A phenylalanine sits on a helix of this bacterial DNA alkylation repair enzyme, its oily ring set among glutamates. Another helix nearby offers isoleucine, alanine and leucine side chains among lysines. Together they form the site for an 88-residue minibinder.

The target sequence: MQNYLQEIETITSKAGETVPLQRKAFEGGFSFKQLPFDKQLAIWSYIWTNTKVYRAEMFCLYFLEKHIKNKDEMLAAWPTIKLWQDKINRWETSDGISKIYAQLVEYDAALILPTYKKWNTSTNPWHRRQSIVGLLYYSAHRKHYLPFQVLIDLVALLISDHAYYVEKGVGWTLREIGNIYPKEQEGFLFENATKICAYGYSAGTEKWDKKKREKLKQIRKAARGLNRKNSI

The starting binder: MTKKEGLNLLVSIMYELVVEVQTALKNEDTGVDMYAIKGAFKGSYQLASAGAKKMGDKKALKQAESYASQMAKLVKAYAKLEARKAAQ

Backbone model:
């Protein structure tokens, strides 16, 4: 196992620093490329757990991405790769694995969503972020949509979260929900006008007409007045 | 903007939304964005009622409750209008 870790870290260190160059190096191969999926998963899970090299973490995600369209492999991998979330501490790996997790949700929401509900209340902001960005990733990647209420219930618990990357996740997820359920998303944003952070407001209303954005802005302004600490 | 001005603006927004639905009903206009109106009303009501209670503003609270009662009836009437138009 340690020899595979060292091999992958060496490949990443010799490749160019850009994402296209790193992806090209991954496609160039490694000693265990021909092993069955379950044996490769065990090796990549060792690498994920033990590497201190960001680019080696990204190779682990490229492996999952290569297999993303194989439903049986991905569902079999879920008990292992749900634990990979525990190492996430930066947006690049959070977003990279959210692509994988969102496909898993589409394959079997009943299996996957109980873990998201646990992550949604975690003390770790990266888990809270993943419980929503992992729902859709980008809406254009979905062939089938979860009901609006299922999506928005998880987002609703985080709209007043002040952790920087949770706020960014809320904004991204609201925009993607709006691509699928634009009317329902509008109603949600109006109802929760004061709870939504600046990123959520900006990203959630990105595609709104000017009149509608101005109405929401007026409600937020009134609420700020009402919540002033030093005025009557 | 003061707390009182913020509260008054929210109550004014609630009134404007009531008038918007009343006008739609009078004109038999089923093209109104009811998701946005219901969301804006519900959110404004929650804020105004909480704020009025904290400030001890019984007049504003009664007014907000009155608008909420009116909007509930208007939403039902609007749903009936939508159903009638869809059956034609």
């Amino acid at each position: 196992m340690q020899n595979y870790l060292q091999e992958i870290e060496t490949i990443t260190s010799k490749a160019g620093e850009t994402v296209p160059l790193q992806r090209k190096a991954f496609e160039g191969g490694f000693s265990f490329k021909q092993l069955p999926f379950d044996k490769q998963l065990a090796i990549w899970s060792y690498i994920w757990t033990n590497t201190k090299v960001y680019r080696a973490e990204m190779f682990c995600l490229y492996f999952l991405e290569k297999h993303i369209k194989n439903k049986d492999e991905m569902l079999a991998a879920w008990p292992t790769i749900k634990l990979w979330q525990d190492k996430i501490n930066r947006w690049e790996t959070s977003d990279g694995i959210s692509k994988i997790y969102a496909q898993l949700v589409e394959y079997d929401a009943a299996l996957i969503l109980p873990t998201y509900k646990k992550w949604n209340t975690s003390t770790n902001p990266w888990h809270r972020r993943q419980s929503i960005v992992g729902l859709l990733y980008y809406s254009a990647h979905r062939k089938h949509y979860l009901p609006f209420q299922v999506l928005i219930d998880l987002v609703a618990l985080l709209i007043s979260d002040h952790a920087y990357y949770v706020e960014k996740g809320v904004g991204w997820t609201l925009r993607e929900i709006g691509n699928i359920y634009p009317k329902e998303q509008e109603g949600f944003l109006f109802e929760n006008a004061t709870k939504i952070c600046a990123y959520g407001y900006s990203a959630g209303t990105e595609k709104w007409d000017k009149k509608k954005r101005e109405k929401l802005k007026q409600i937020r302004k009134a609420a700020r007045g009402l919540n002033r600490k030093n005025s009557i | 903007m003061t707390k009182k001005e913020g509260l008054n603006l929210l109550v004014s927004i609630m009134y404007e939304l009531v008038v918007e639905v009343q006008t739609a009903l009078k004109n038999e206009d089923t093209g109104v964005d009811m998701y946005a109106i219901k969301g804006a009303f519900k959110g404004s009501y929650q804020l105004a009622s909480a704020g009025a209670k904290k400030m001890g503003d019984k007049k504003a609270l009664k007014q907000a409750e009155s608008y909420a009662s009116q909007m509930a009836k208007l939403v039902k009437a609007y749903a009936k209008l939508e159903a009638r138009k869809a059956a034609q």

Every structure and outcome here is a computer prediction, with nothing measured at the bench.

That phenylalanine is the target's Phe190. The binder's second helix lies across it and its neighbor Glu191, while the first helix follows the target from Lys215 to Leu226. Throughout, residues numbered up to 88 are the binder's, and higher numbers are the target's. Each trial is compared with the current lead, initially the starting design.

## Trial 1: S44W

In deciding what to keep, should we expect S44W to bind worse than the current lead? Yes, it is predicted to bind far worse, and it is dropped.

Ser44, on the binder's second helix, only grazes the target's Ile219. With tryptophan there, the binder cannot be placed reliably. The likely reason is that a space suited to serine has no room for a double ring.

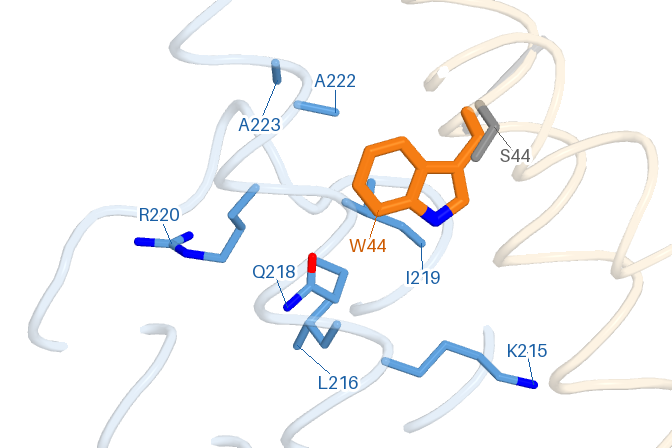
S44W laid onto the earlier design's pose, with the old side chain gray, the new one orange, and target residues including Ile219 and Ala223 blue. The close-ups each come from a single predicted structure, whose polar contacts are dashed; the text follows the consensus of the predictions, so the two can differ.

## Trial 2: D33N

Is binding lower or higher after D33N? Higher, according to the prediction, and this variant becomes the current lead.

Asp33, in a binder loop, forms a salt bridge with the target's Lys212 but also sits near the negative Glu186. Asparagine has much the same shape without the charge. It gives up the salt bridge, hydrogen bonds to Glu186 and the backbone of Lys183, and rests against that lysine. Turning a repulsion into a hydrogen bond probably outweighs the loss. Elsewhere, the binder's Leu10 gains contact with Leu226 and its Leu47 with Ala223, while Ile13 leaves Ile219.

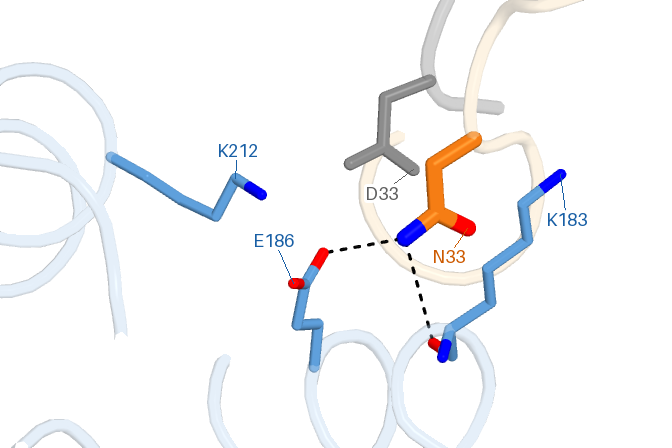
D33N with target residues Lys183, Glu186 and Lys212.

## Trial 3: T2Q, K3L, G39W and A40Y

Is a variant with T2Q, K3L, G39W and A40Y going to bind worse? Yes, modelled binding is much worse, so the current lead stays.

Near the binder's N-terminus, Thr2 brushes the target's Gly225, and Lys3 touches Leu226, Arg228 and Ser231, hydrogen bonding to the Arg228 backbone. On the second helix, Gly39 and Ala40 lie close to Phe190. The variant has no dependable docked arrangement. Aromatic rings may crowd Phe190, but no single mutation can be blamed.

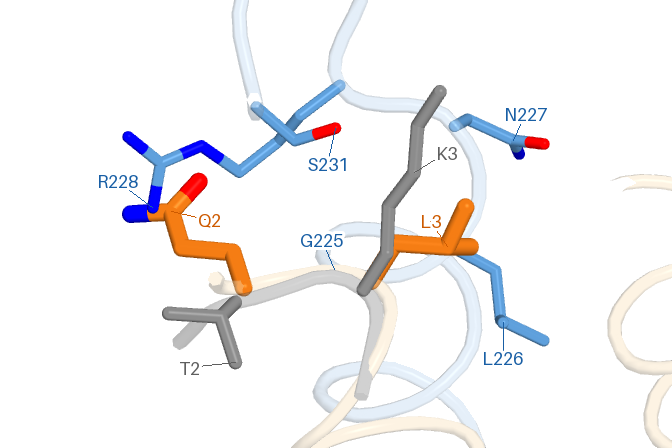
K3L and T2Q laid onto the earlier design's pose, beside target residues Gly225, Leu226, Arg228 and Ser231.

## Trial 4: G43E

Would ordering G43E give us a better binder? Yes, it is predicted to be better, and it becomes the current lead.

Gly43, on the second helix, hardly reaches the target's Glu191. Glutamate lies against Glu191 and Ala193 and hydrogen bonds to both the backbone and side chain of Thr194. The binder's Lys3 loses its hydrogen bond to Arg228. Filling the space left by glycine seems to be worth that cost, even with an acidic neighbor.

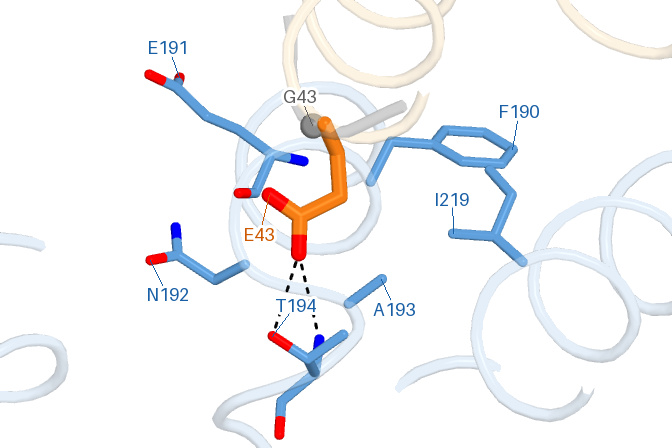
G43E with target residues Phe190, Glu191, Ala193 and Thr194.

## Trial 5: M14L, Y15K, E43T and K54R

How would M14L, Y15K, E43T and K54R change engagement with the target? They strengthen it in the model, and all four are carried forward.

Thr43 trades glutamate's contacts for hydrogen bonds to the target's backbone at Phe190 and Glu191. Positions 14 and 15, on the first helix, make no lasting target contact before or after. On the second helix, Arg54 just reaches Leu226 and Asn227, where lysine had no steady partner. Removing a negative charge beside Glu191 plausibly helps, but the gain belongs to the group.

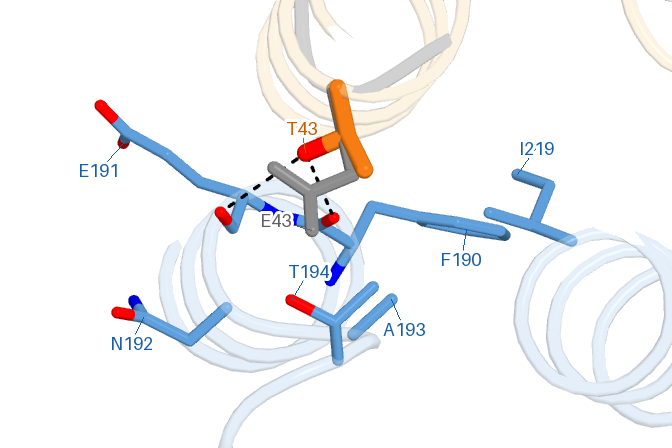
E43T with target residues Phe190, Glu191, Ala193 and Thr194.

## Trial 6: L9Y, L10I, K42F and L47M

Should we expect L9Y, L10I, K42F and L47M together to bind worse than the current lead? No, predicted binding is about the same, and they are not kept.

On the first helix, Tyr9 keeps the target's Gln218 and swaps Ala222 for Ile219, while Ile10 keeps Ile219 but loses Ala222 and Leu226. On the second, Phe42 still touches Glu191 but cannot form lysine's salt bridge. The flexible Met47 adds Ile219, Ala222 and Leu226 to leucine's contacts with Thr194 and Ala223. Gains and losses may cancel.

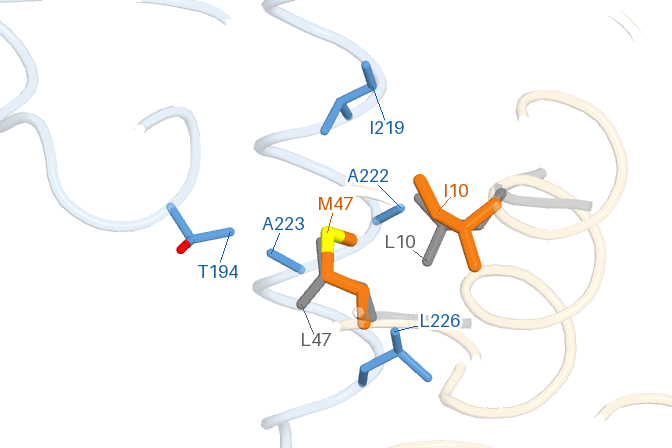
L47M and L10I with target residues Thr194, Ile219, Ala222, Ala223 and Leu226.

## Trial 7: G39Q

Does binding go down or up after G39Q? Neither: computed binding is essentially the same, and glycine stays.

Gly39 skims the target's Gly187, Phe190 and Glu191, and glutamine settles against Gly187 and Glu191. Elsewhere, the binder's Ile13 gains Gln218 and Ile219, and Leu17 reaches Lys215. However, Glu20 loses its salt bridge to Lys215, Met1 leaves Ala222, and Tyr35 leaves Lys183. A flexible side chain apparently fits, but only redistributes contact.

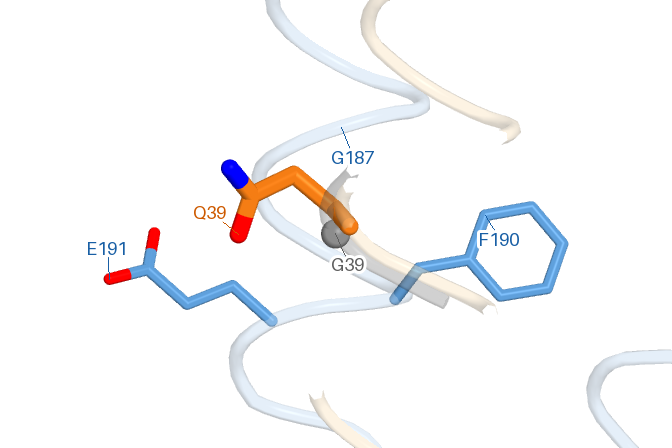
G39Q with target residues Gly187, Phe190 and Glu191.

## Trial 8: K3Y, N33E, T43K and L47F

Will K3Y, N33E, T43K and L47F make binding worse? Yes, far worse by prediction, and the set is dropped.

In the current lead, Lys3 touches the target's Leu226, Asn33 and Thr43 supply hydrogen bonds, and Leu47 meets Thr194 and Ala223. The variant's placement is too uncertain to read new contacts. Glu33 would restore a negative charge near Glu186, a reasonable suspect, though the other, bulkier replacements could also contribute.

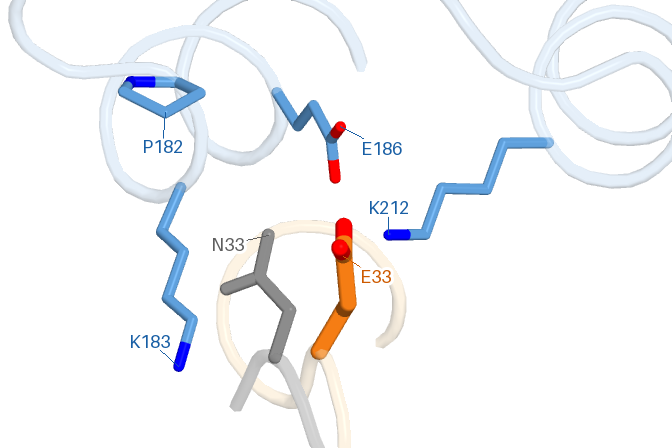
N33E laid onto the earlier design's pose, beside target residues Lys183, Glu186 and Lys212.

## Trial 9: G6A, L25I, A50E and K53I

Would ordering G6A, L25I, A50E and K53I get us a better binder? No, an equivalent one is expected, and the current lead stands.

On the first helix, alanine turns Gly6's faint contact into packing against the target's Ala222, Gly225 and Leu226. The binder's Lys3 also picks up Ser231. Position 25 on the first helix and positions 50 and 53 on the second have no stable target contact in either form, so they probably matter little here.

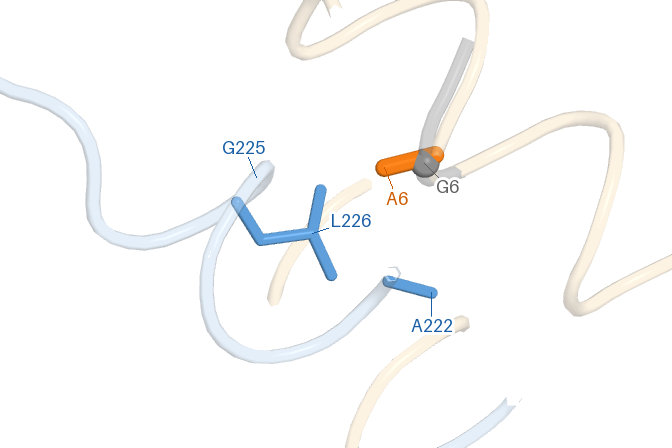
G6A with target residues Ala222, Gly225 and Leu226.

## Trial 10: G6A

How would G6A alone change engagement? It leaves modelled engagement unchanged and is not kept.

Ala6 again nestles against the target's Ala222, Gly225 and Leu226, while the binder's Met1 loses Ala222. There seems to be room for a methyl group, but little reward for adding one.

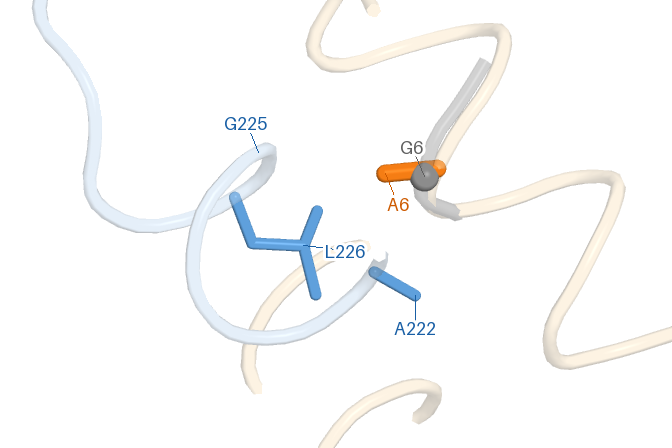
G6A alone, with target residues Ala222, Gly225 and Leu226.

## Trial 11: L9E

Should L9E bind worse than the current lead? No, the prediction is about the same, and leucine stays.

Leu9 rests on the target's Gln218 and Ala222. Glutamate keeps both contacts and adds a hydrogen bond to Gln218. The binder's Met1 gains Gly225 and its Ile13 gains Gln218 and Ile219, but the Glu20 salt bridge goes. Tolerating a charge suggests that position 9 is partly exposed to water.

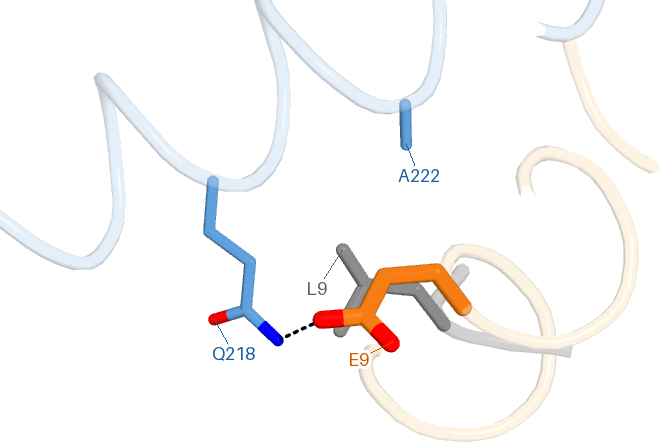
L9E with target residues Gln218 and Ala222.

## Trial 12: L9Y

Is binding lower or higher with L9Y alone? Neither, as computed, so the current lead remains.

Tyrosine holds on to the target's Gln218 and exchanges Ala222 for Ile219, and the binder's Glu20 again loses Lys215. Aliphatic, acidic and aromatic side chains fare alike at position 9, as one might expect at an interface's rim.

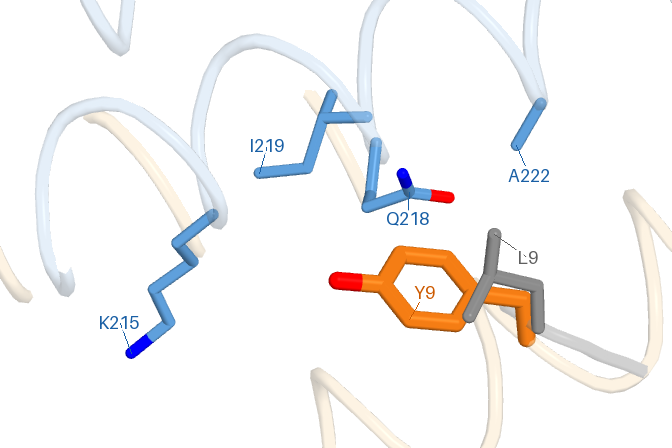
L9Y with target residues Lys215, Gln218, Ile219 and Ala222.

## Trial 13: T43M

Is T43M going to bind worse? No, it is predicted to bind about equally, and threonine is retained.

Methionine gives up Thr43's hydrogen bonds to the target backbone and leans on Glu191 and Asn192 instead. The binder's Lys3 also gains Ile232. Those hydrogen bonds therefore look replaceable by packing from another uncharged side chain.

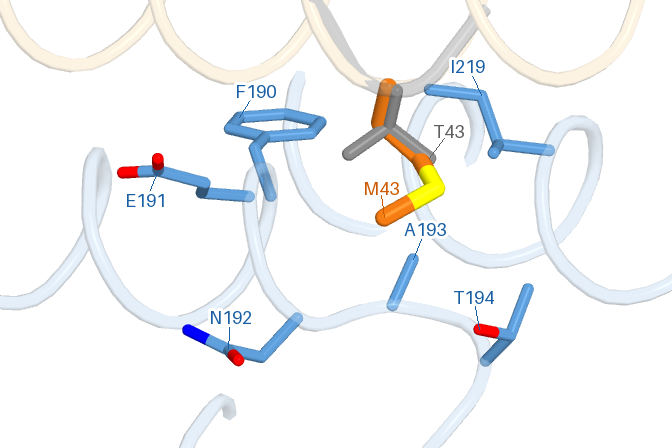
T43M with target residues Phe190, Glu191 and Asn192.

## Trial 14: M1I

Would ordering M1I give us a better binder? No, the model expects an equivalent one, and methionine stays.

Met1, in the binder's opening loop, touches the target's Lys221 and Ala222. The shorter, branched isoleucine keeps only Lys221, while the binder's Ile13 gains Gln218. A chain end may be flexible enough to absorb the change.

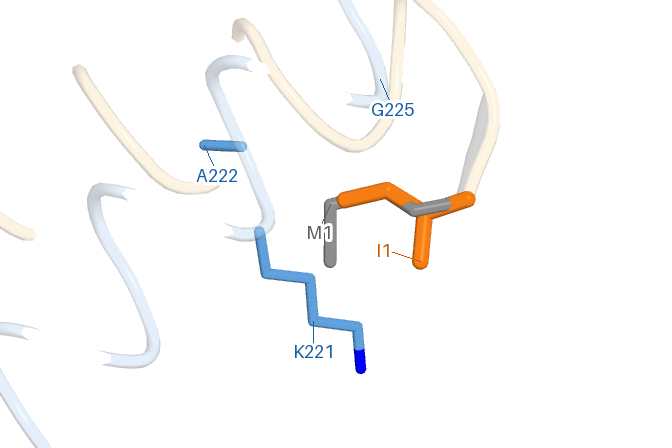
M1I with target residues Lys221, Ala222 and Gly225.

## Trial 15: M1V

What would M1V do to engagement? Predicted engagement is unchanged, and so is the current lead.

Valine likewise keeps the target's Lys221 and loses Ala222, with the binder's Ile13 again meeting Gln218. Methionine's extra reach appears dispensable.

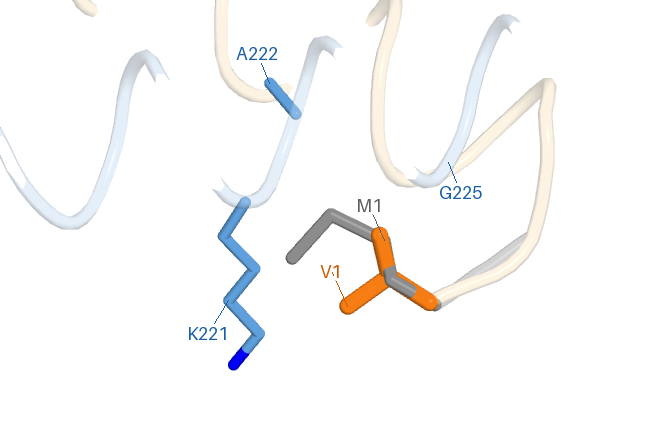
M1V with target residues Lys221, Ala222 and Gly225.

## What the predictions favor

The best design overall comes from trial 5 and is predicted to bind far better than the start. Relative to that start, it carries M14L, Y15K, D33N, G43T and K54R.

Its sequence: MTKKEGLNLLVSILKELVVEVQTALKNEDTGVNMYAIKGAFKTSYQLASAGAKRMGDKKALKQAESYASQMAKLVKAYAKLEARKAAQ

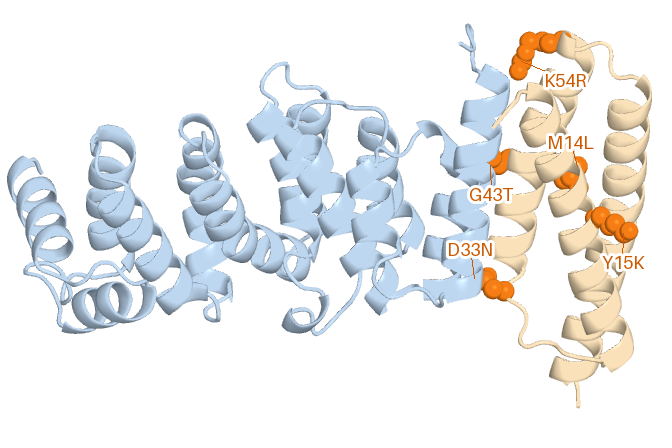
The whole final complex, with the target pale blue, the binder pale orange, and side chains that differ from the start as orange spheres.

In this confidently modelled interface, the binder's small Ala36 and Ala40 cover the target's Phe190, Tyr35 lies against Lys183 and Glu184, and Lys42 pairs with Glu191. Leu10 and Leu47 meet the nonpolar patch of Ile219, Ala222, Ala223 and Leu226. Glu20 pairs with Lys215, though several variants lose that salt bridge at no net predicted cost.

The clearest preferences are at binder positions 33 and 43. The predictions favor a neutral hydrogen bonding side chain at 33, facing the target's Glu186. At 43 they favor a side chain that reaches the surface around Glu191, with threonine and methionine doing equally well. Positions 1 and 9 are permissive, and alanine at 6 or glutamine at 39 fits without benefit.

The predictions argue against a negative charge at 33 and a large ring at 44. Aromatic residues at 39 and 40, lysine at 43, phenylalanine at 47 and replacements for Lys3 also deserve caution, although each was tried only alongside other mutations.